Mutational analysis of a nanobody designed against an enamine/imine deaminase

The target is the enamine/imine deaminase of Mycobacteroides salmoniphilum.

Target sequence: MVDIHYGPLWKYKGRTGYAEYVETSAVAGTLYISGQAGYSSSGELPKKDMRTQIRNTFANIARLLKAANYPTNHVIKIHIYVTDMERALEAYDEVTEGLQQWGAAPTSVMTEVSRLASPDMLCEIEAVAVR

Starting nanobody, numbered sequentially rather than by an antibody scheme: QVQLQESGGGLVQAGGSLRLSCAASGNISSDDAMGWYRQAPGKEREFVAGIISNGIKSYADSVKGRFTISRDNAKNTVYLQMNSLKPEDTAVYYCAVYTEDGKLSEETASYWGQGTQVTVSS

In silico complex, binder last:
């Protein structure tokens, strides 16, 4: 059984933010999830809508976790790439809501980049989970 | 304002168990984080355990596997189940509540209880 030990926790707007560190032991498997973007289930990318893209990205990662048979509360690391830091910070409650629904407190970084692979992509999130 | 009242401390033999309780009253939300700290004589107050609103728990390395933090939101009460107690666990145990955003640390705790003494004899 995997053991996940959380360092000092952060909360933001009353919800889970991230942990200062996460230590894992007795790991049976590690899942690396490629960067996910905010495409809806129908394959549409909500243009100029950072909030919906973040929300969709969390949903897309959750679908991959389910398909791979990893619990969402076993996500131990995320990297968040955004094209507009101010808009991402205004929408950060979508990140903390996604983490709350996962039941997770991963290590995290959010970085502003000049562009992502598609011009309409506003965010991309990669993740690591264990079991 | 929030007021915190710890209870459940006492004298116990090494290897024994105790359960601490901390009842919070006043303007407290189920979204507020809660935690336990301890201070032995002549030492700095140190983190023991914390719990945030989604149920994620954090423990100091010295107590991991022996202590369990839990929370009853209906009673606004946080608990610390202390098993396999050792003499080095002897300390005054303090409850803390975090009502502000940020890192959960001694410096960011919004409210503190008065403490309850735990003494573990050899």
């Amino acid at each position: 059984m995997v053991d996940i030990h959380y360092g000092p926790l952060w909360k933001y707007k009353g919800r889970t933010g991230y942990a200062e560190y996460v230590e894992t032991s007795a790991v049976a498997g590690t899942l690396y999830i490629s960067g996910q973007a905010g495409y809806s289930s129908s394959g549409e990318l909500p243009k100029k809508d950072m909030r919906t893209q973040i929300r969709n990205t969390f949903a897309n990662i959750a679908r991959l976790l389910k398909a791979a048979n990893y619990p969402t509360n076993h996500v131990i690391k995320i990297h968040i790439y955004v094209t507009d830091m101010e808009r991402a910070l205004e929408a950060y409650d979508e990140v903390t809501e996604g983490l709350q629904q996962w039941g997770a407190a991963p290590t995290s970084v959010m970085t502003e980049v000049s562009r992502l692979a598609s011009p309409d992509m506003l965010c991309e999130i990669e993740a690591v989970a264990v079991r | 304002q929030v007021q915190l009242q710890e209870s459940g401390g006492g004298l116990v033999q090494a290897g024994g168990s105790l359960r601490l309780s901390c009842a919070a009253s006043g303007n407290i939300s189920s979204d507020d984080a809660m935690g336990w700290y301890r201070q032995a004589p002549g030492k700095e107050r140190e983190f023991v355990a914390g719990i945030i609103s989604n149920g994620i728990k954090s423990y100091a390395d010295s107590v991991k596997g022996r202590f369990t933090i839990s929370r009853d939101n209906a009673k606004n009460t946080v608990y610390l189940q202390m098993n396999s107690l050792k003499p080095e666990d002897t300390a005054v145990y303090y409850c803390a509540v975090y009502t502000e955003d940020g890192k959960l640390s001694e410096e960011t705790a919004s409210y503190w209880g008065q403490g309850t003494q735990v003494t573990v004899s050899s």

Nothing here is measured, as all structures and effects on binding are a model's predictions.

Step 1. I56Y underperforms the starting design in silico. In the binder's CDR2, I56 lies against target residues Y6, L9, G103, A104 and A105. The model cannot place the variant reliably, so the tyrosine's contacts are unknown, though its larger ring may be hard to accommodate in this setting. The starting design remains the incumbent.

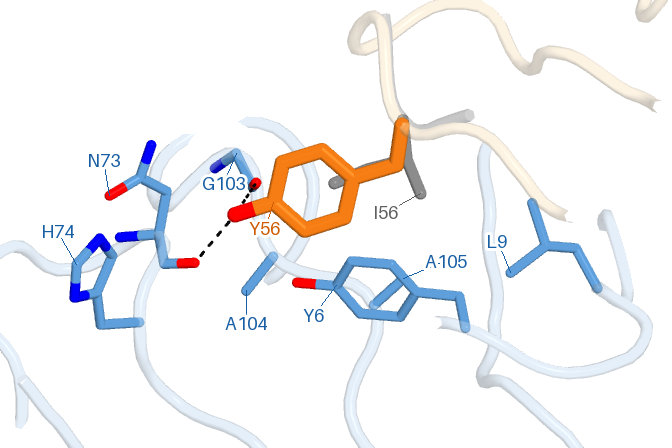
I56Y near target Y6, L9 and G103 to A105, with the old side chain in gray, the new one in orange and target residues in blue. The close-ups each come from a single predicted structure, whose polar contacts are dashed; the text follows the consensus of the predictions, so the two can differ.

Step 2. S53A+N54I+L104W is much less likely to bind, by the model. Binder S53 only grazes the target, but N54 hydrogen-bonds to target T16, and L104 in CDR3 pairs its backbone with target L9 while resting against L9, W10 and K11. Isoleucine cannot make the asparagine's side-chain bond, and tryptophan could crowd the backbone pairing. Without a dependable pose, no single mutation can be blamed, and all are discarded.

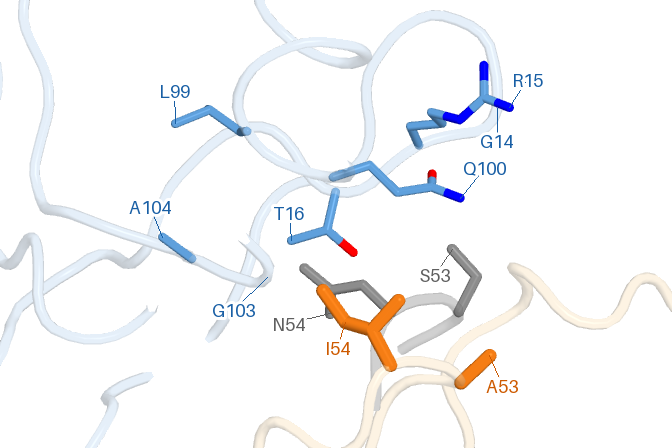
N54I and S53A, with target G14 to T16, L99, Q100, G103 and A104.

Step 3. I52F+S58R+D101L is a far poorer predicted binder and is dropped. In the incumbent, I52 touches target L9 and T16, S58 hydrogen-bonds to the backbone of target Y6 and G7, and D101 bonds to the backbone of target K13. The variant's placement is uncertain. Added bulk at 52 or 58 and the loss of an acid beside a lysine-rich stretch are all plausible causes.

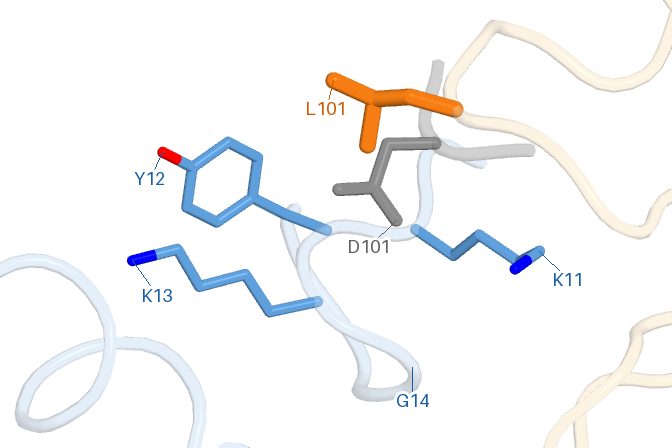
D101L laid onto the earlier design's pose, beside target K11 to G14.

Step 4. G55R leaves predicted binding about the same. The binder's glycine has no stable contact, whereas arginine reaches the backbone of Q100 in a target helix. Binder I52 gains target K11 and R15, and I56 trades A105 for T16, but N54 loses its hydrogen bond to T16. These changes may roughly cancel, and the incumbent stands.

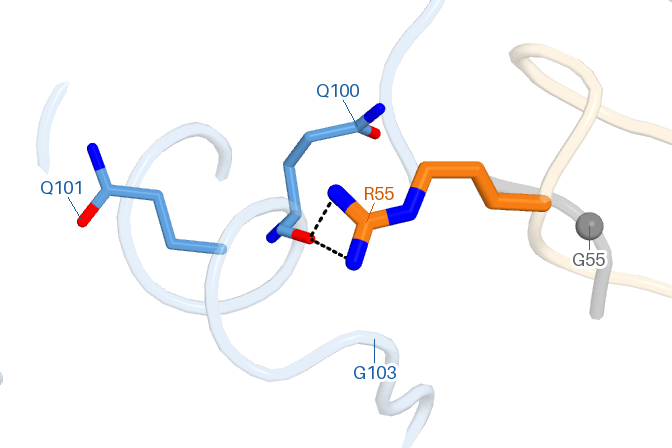
G55R with target Q100, Q101 and G103.

Step 5. For S58T+Y98G+T99G, the predicted effect is strongly negative. No trustworthy complex emerges, and the mutations are set aside. Threonine retains the hydroxyl that S58 offers to the target backbone, but adds a methyl group. Binder Y98 and T99 merely brush target K11, yet consecutive glycines could loosen the base of CDR3. These possibilities cannot be separated here.

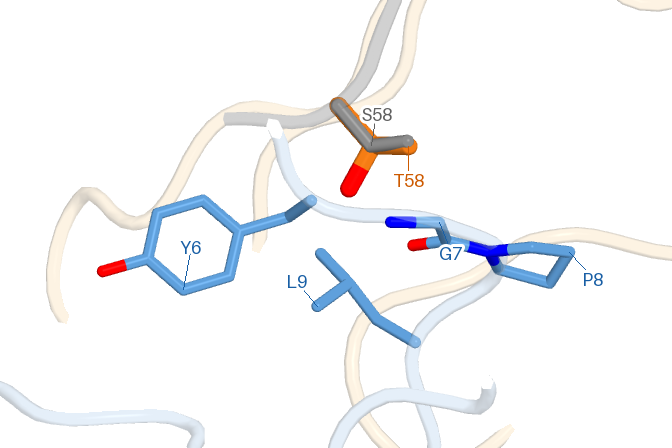
S58T laid onto the earlier design's pose, beside target Y6 to L9.

Step 6. G55R+Y59T+K103L outperforms the incumbent in silico and replaces it. R55 again bonds to the backbone of target Q100. Binder Y59 has only glancing contact with target H5 and Y6, while T59 hydrogen-bonds to H5, including through its own backbone. L103 meets the same target residues as the lysine, P8, W10 and E20, and binder D101 gains a salt bridge to target K11. Since G55R alone is neutral, the benefit probably involves Y59T, K103L or the combination.

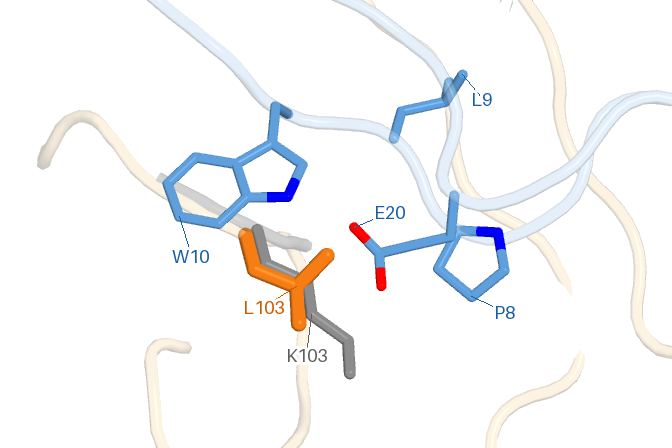
K103L with target P8, L9, W10 and E20.

Step 7. R55Y is predicted to bind more tightly and is carried forward. The arginine's hydrogen bond to target Q100 gives way to a tyrosine lying against Q100 and G103, while binder I56 loses touch with target Y6. A flat ring may cover this helix end and the adjoining glycine better than a flexible, charged chain does.

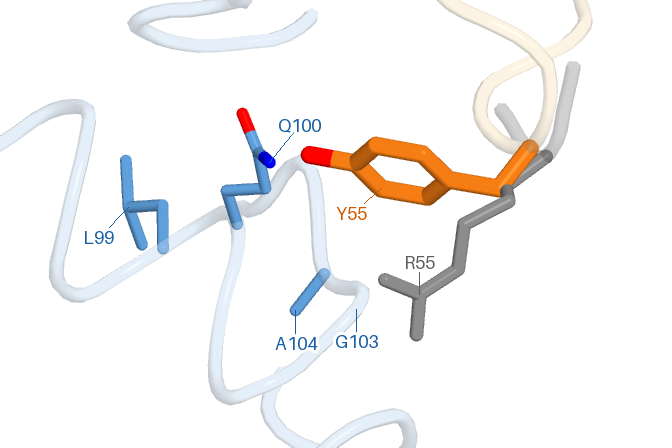
R55Y with target L99, Q100, G103 and A104.

Step 8. S58R+D101E+G102R is much less likely to bind, by the model, and the incumbent is kept. Binder S58 bonds to the backbone of target G7, D101 forms salt bridges with target K11 and K13, and G102 pairs backbone to backbone with K11. The variant has no reliable docked position. Arginines may be too large for such close approaches to the target's main chain, and glutamate moves the charge outward, but the individual effects are unresolved.

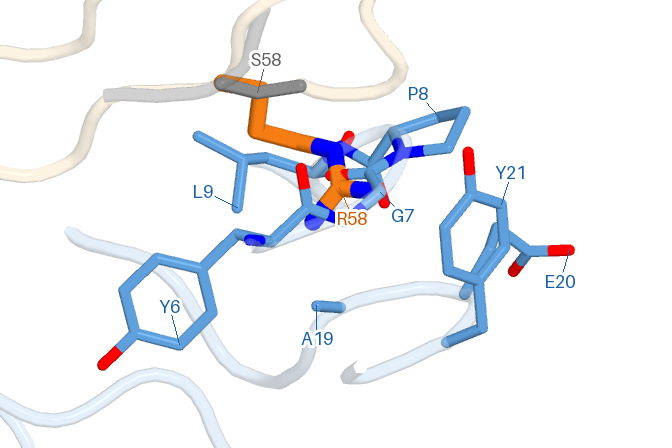
S58R laid onto the earlier design's pose, beside target Y6 to L9 and A19 to Y21.

Step 9. L103K, which restores the original residue, is predicted to bind far more weakly. Both side chains contact target P8, W10 and E20, so the contacts alone do not explain the difference. The proline and tryptophan rings presumably favor a nonpolar partner, and lysine forms no salt bridge with E20 to compensate. This reversal suggests that K103L contributes to the gain in step 6, and leucine stays.

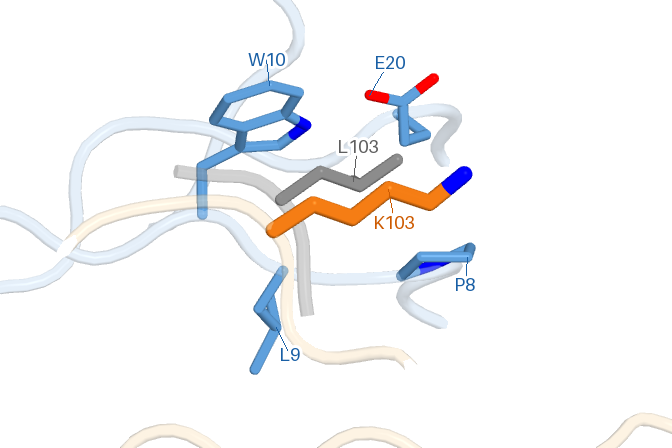
L103K with target P8, L9, W10 and E20.

Step 10. I56Y is a much better predicted binder and becomes the incumbent. Like the isoleucine, the tyrosine contacts target T16 and A105, but it gives up L9 and A104 and hydrogen-bonds to the backbone of target L99. Neighboring binder Y55 gains a bond to the backbone of target G103. The same mutation underperforms in step 1, before the binder carries Y55, T59 and L103. The adjacent Y55 may help seat the ring, although no variant isolates that dependence.

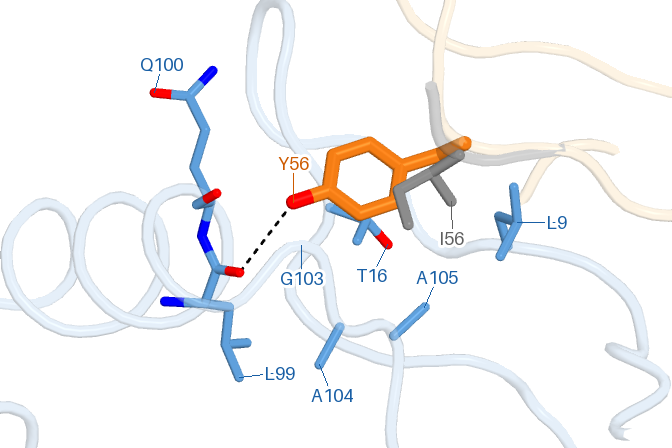
I56Y with target L9, T16, L99, Q100 and G103 to A105.

Step 11. I52W underperforms by a wide margin in silico and is rejected. Binder I52 now sits among target L9, K11, G14 and R15. The model finds no convincing arrangement for the variant, and the space is probably too tight for tryptophan. That reading also fits step 3, where phenylalanine occupies this position alongside other mutations.

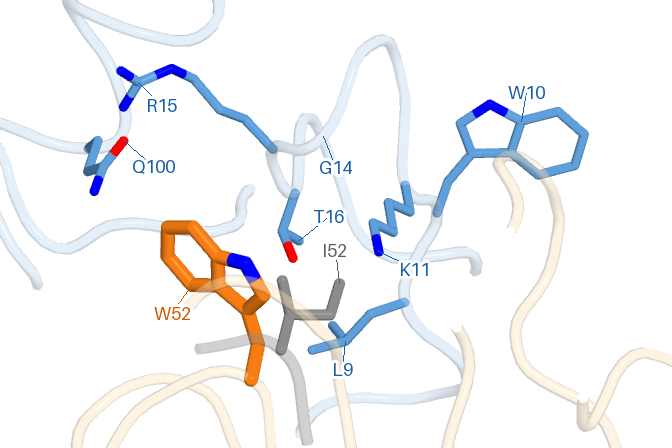
I52W with target L9 to K11, G14 to T16 and Q100.

Step 12. With L103A, the predicted effect is again strongly negative. Alanine keeps contact with target W10 but no longer reaches P8 or E20. Elsewhere, binder Y56 loses its bond to target L99, and D101 its salt bridge to K13. Taken with step 9, this suggests that the site needs a side chain both nonpolar and large enough to span it. L103 is retained.

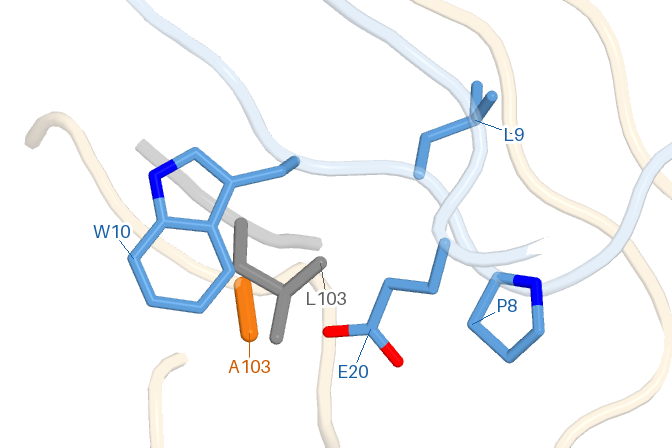
L103A with target P8, L9, W10 and E20.

Step 13. Y98H is a far poorer predicted binder and is not adopted. Either residue makes only marginal contact with target K11, so direct interactions offer little explanation. Binder Y55 and Y56 gain contacts, but D31 in CDR1 loses its hold on target K11 and K13, and I52 loses G14. Y98 may support the binder's own loops, which would also be consistent with step 5.

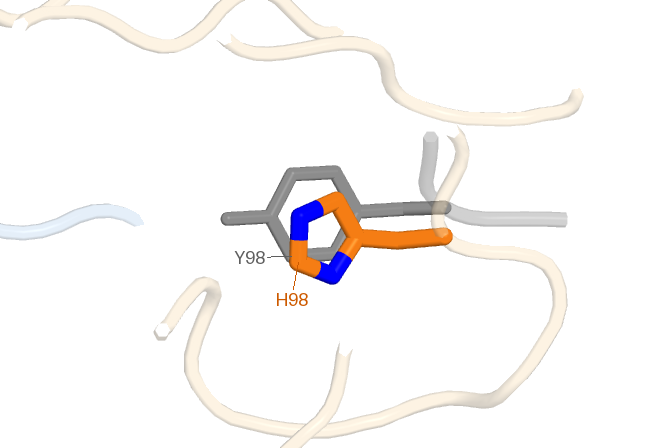
Y98H, with no target residue close enough to be drawn.

Step 14. D31Q+Y55R+L103I is less likely to bind, by the model, so the incumbent holds. Binder Q31 preserves the aspartate's contacts with target K11, K13 and G14, and I103 preserves those of leucine. R55 bonds to the backbone of target Q100 in place of G103, while binder Y56 loses both its bond to L99 and its contact with A105. Step 7 makes Y55R a reasonable suspect, but the other mutations may contribute.

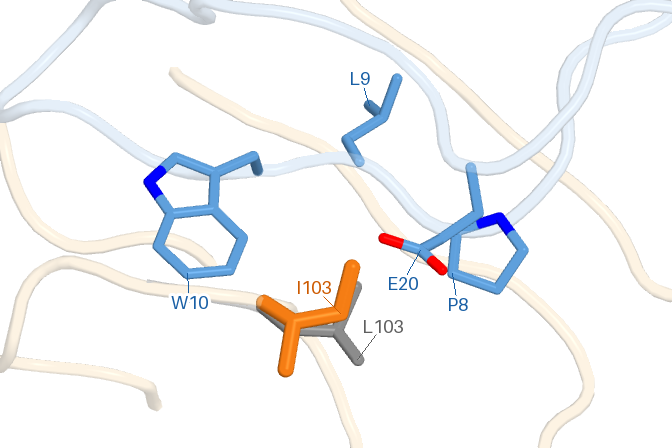
L103I with target P8, L9, W10 and E20.

Step 15. S30A is predicted to bind much more weakly and is discarded. Binder S30 only skims target G14, and alanine makes no lasting contact. The bond from binder Y56 to target L99 and the salt bridge from D101 to target K13 both disappear. The serine hydroxyl might help shape CDR1, but its slight contact does not account for so large a loss.

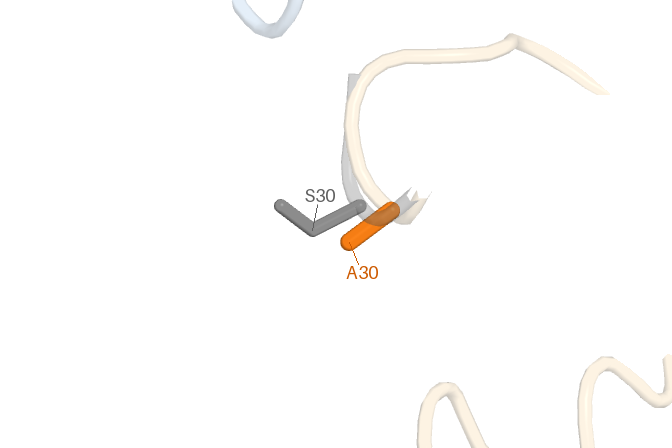
S30A, with no target residue close enough to be drawn.

The best design overall is the incumbent from step 10, which carries G55Y+I56Y+Y59T+K103L relative to the start. It is a far better predicted binder than the starting design, and its interface is modelled with confidence.

Final sequence: QVQLQESGGGLVQAGGSLRLSCAASGNISSDDAMGWYRQAPGKEREFVAGIISNYYKSTADSVKGRFTISRDNAKNTVYLQMNSLKPEDTAVYYCAVYTEDGLLSEETASYWGQGTQVTVSS

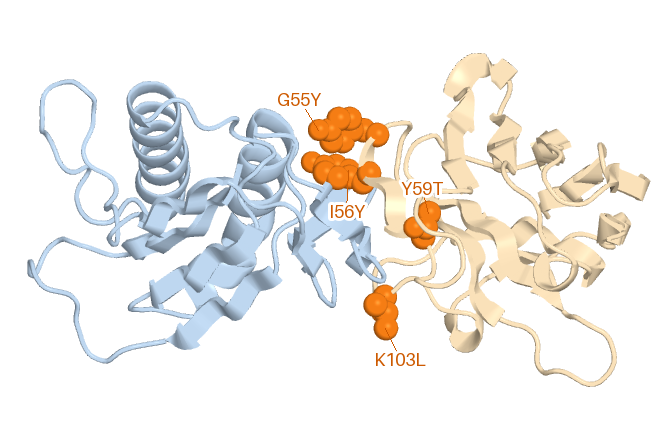
The final complex, with the target in pale blue, the binder in pale orange and side chains that differ from the start as orange spheres.

The predictions favor a binder that follows the target's main chain from H5 to K13. Binder G102 and L104 pair with the backbone of target K11 and L9, D31 and S58 add backbone bonds, and T59 engages H5, as do framework residues D61 and K64. D101 supplies an acid for target K11 and K13. Most of these positions are changed only in combination or not at all, so their side-chain preferences remain tentative.

The clearest predicted preferences are leucine at binder position 103, against target P8 and W10, and tyrosines at 55 and 56, which bond to the backbone of target G103 and L99. Y56 is favored only in the background containing Y55, T59 and L103. The model also favors keeping a compact hydrophobic residue at 52, along with S30 and Y98 despite their minimal target contact. It disfavors lysine or alanine at 103, tryptophan at 52 and, less certainly, bulky replacements at 58, 102 and 104, where the binder closely approaches the target's backbone.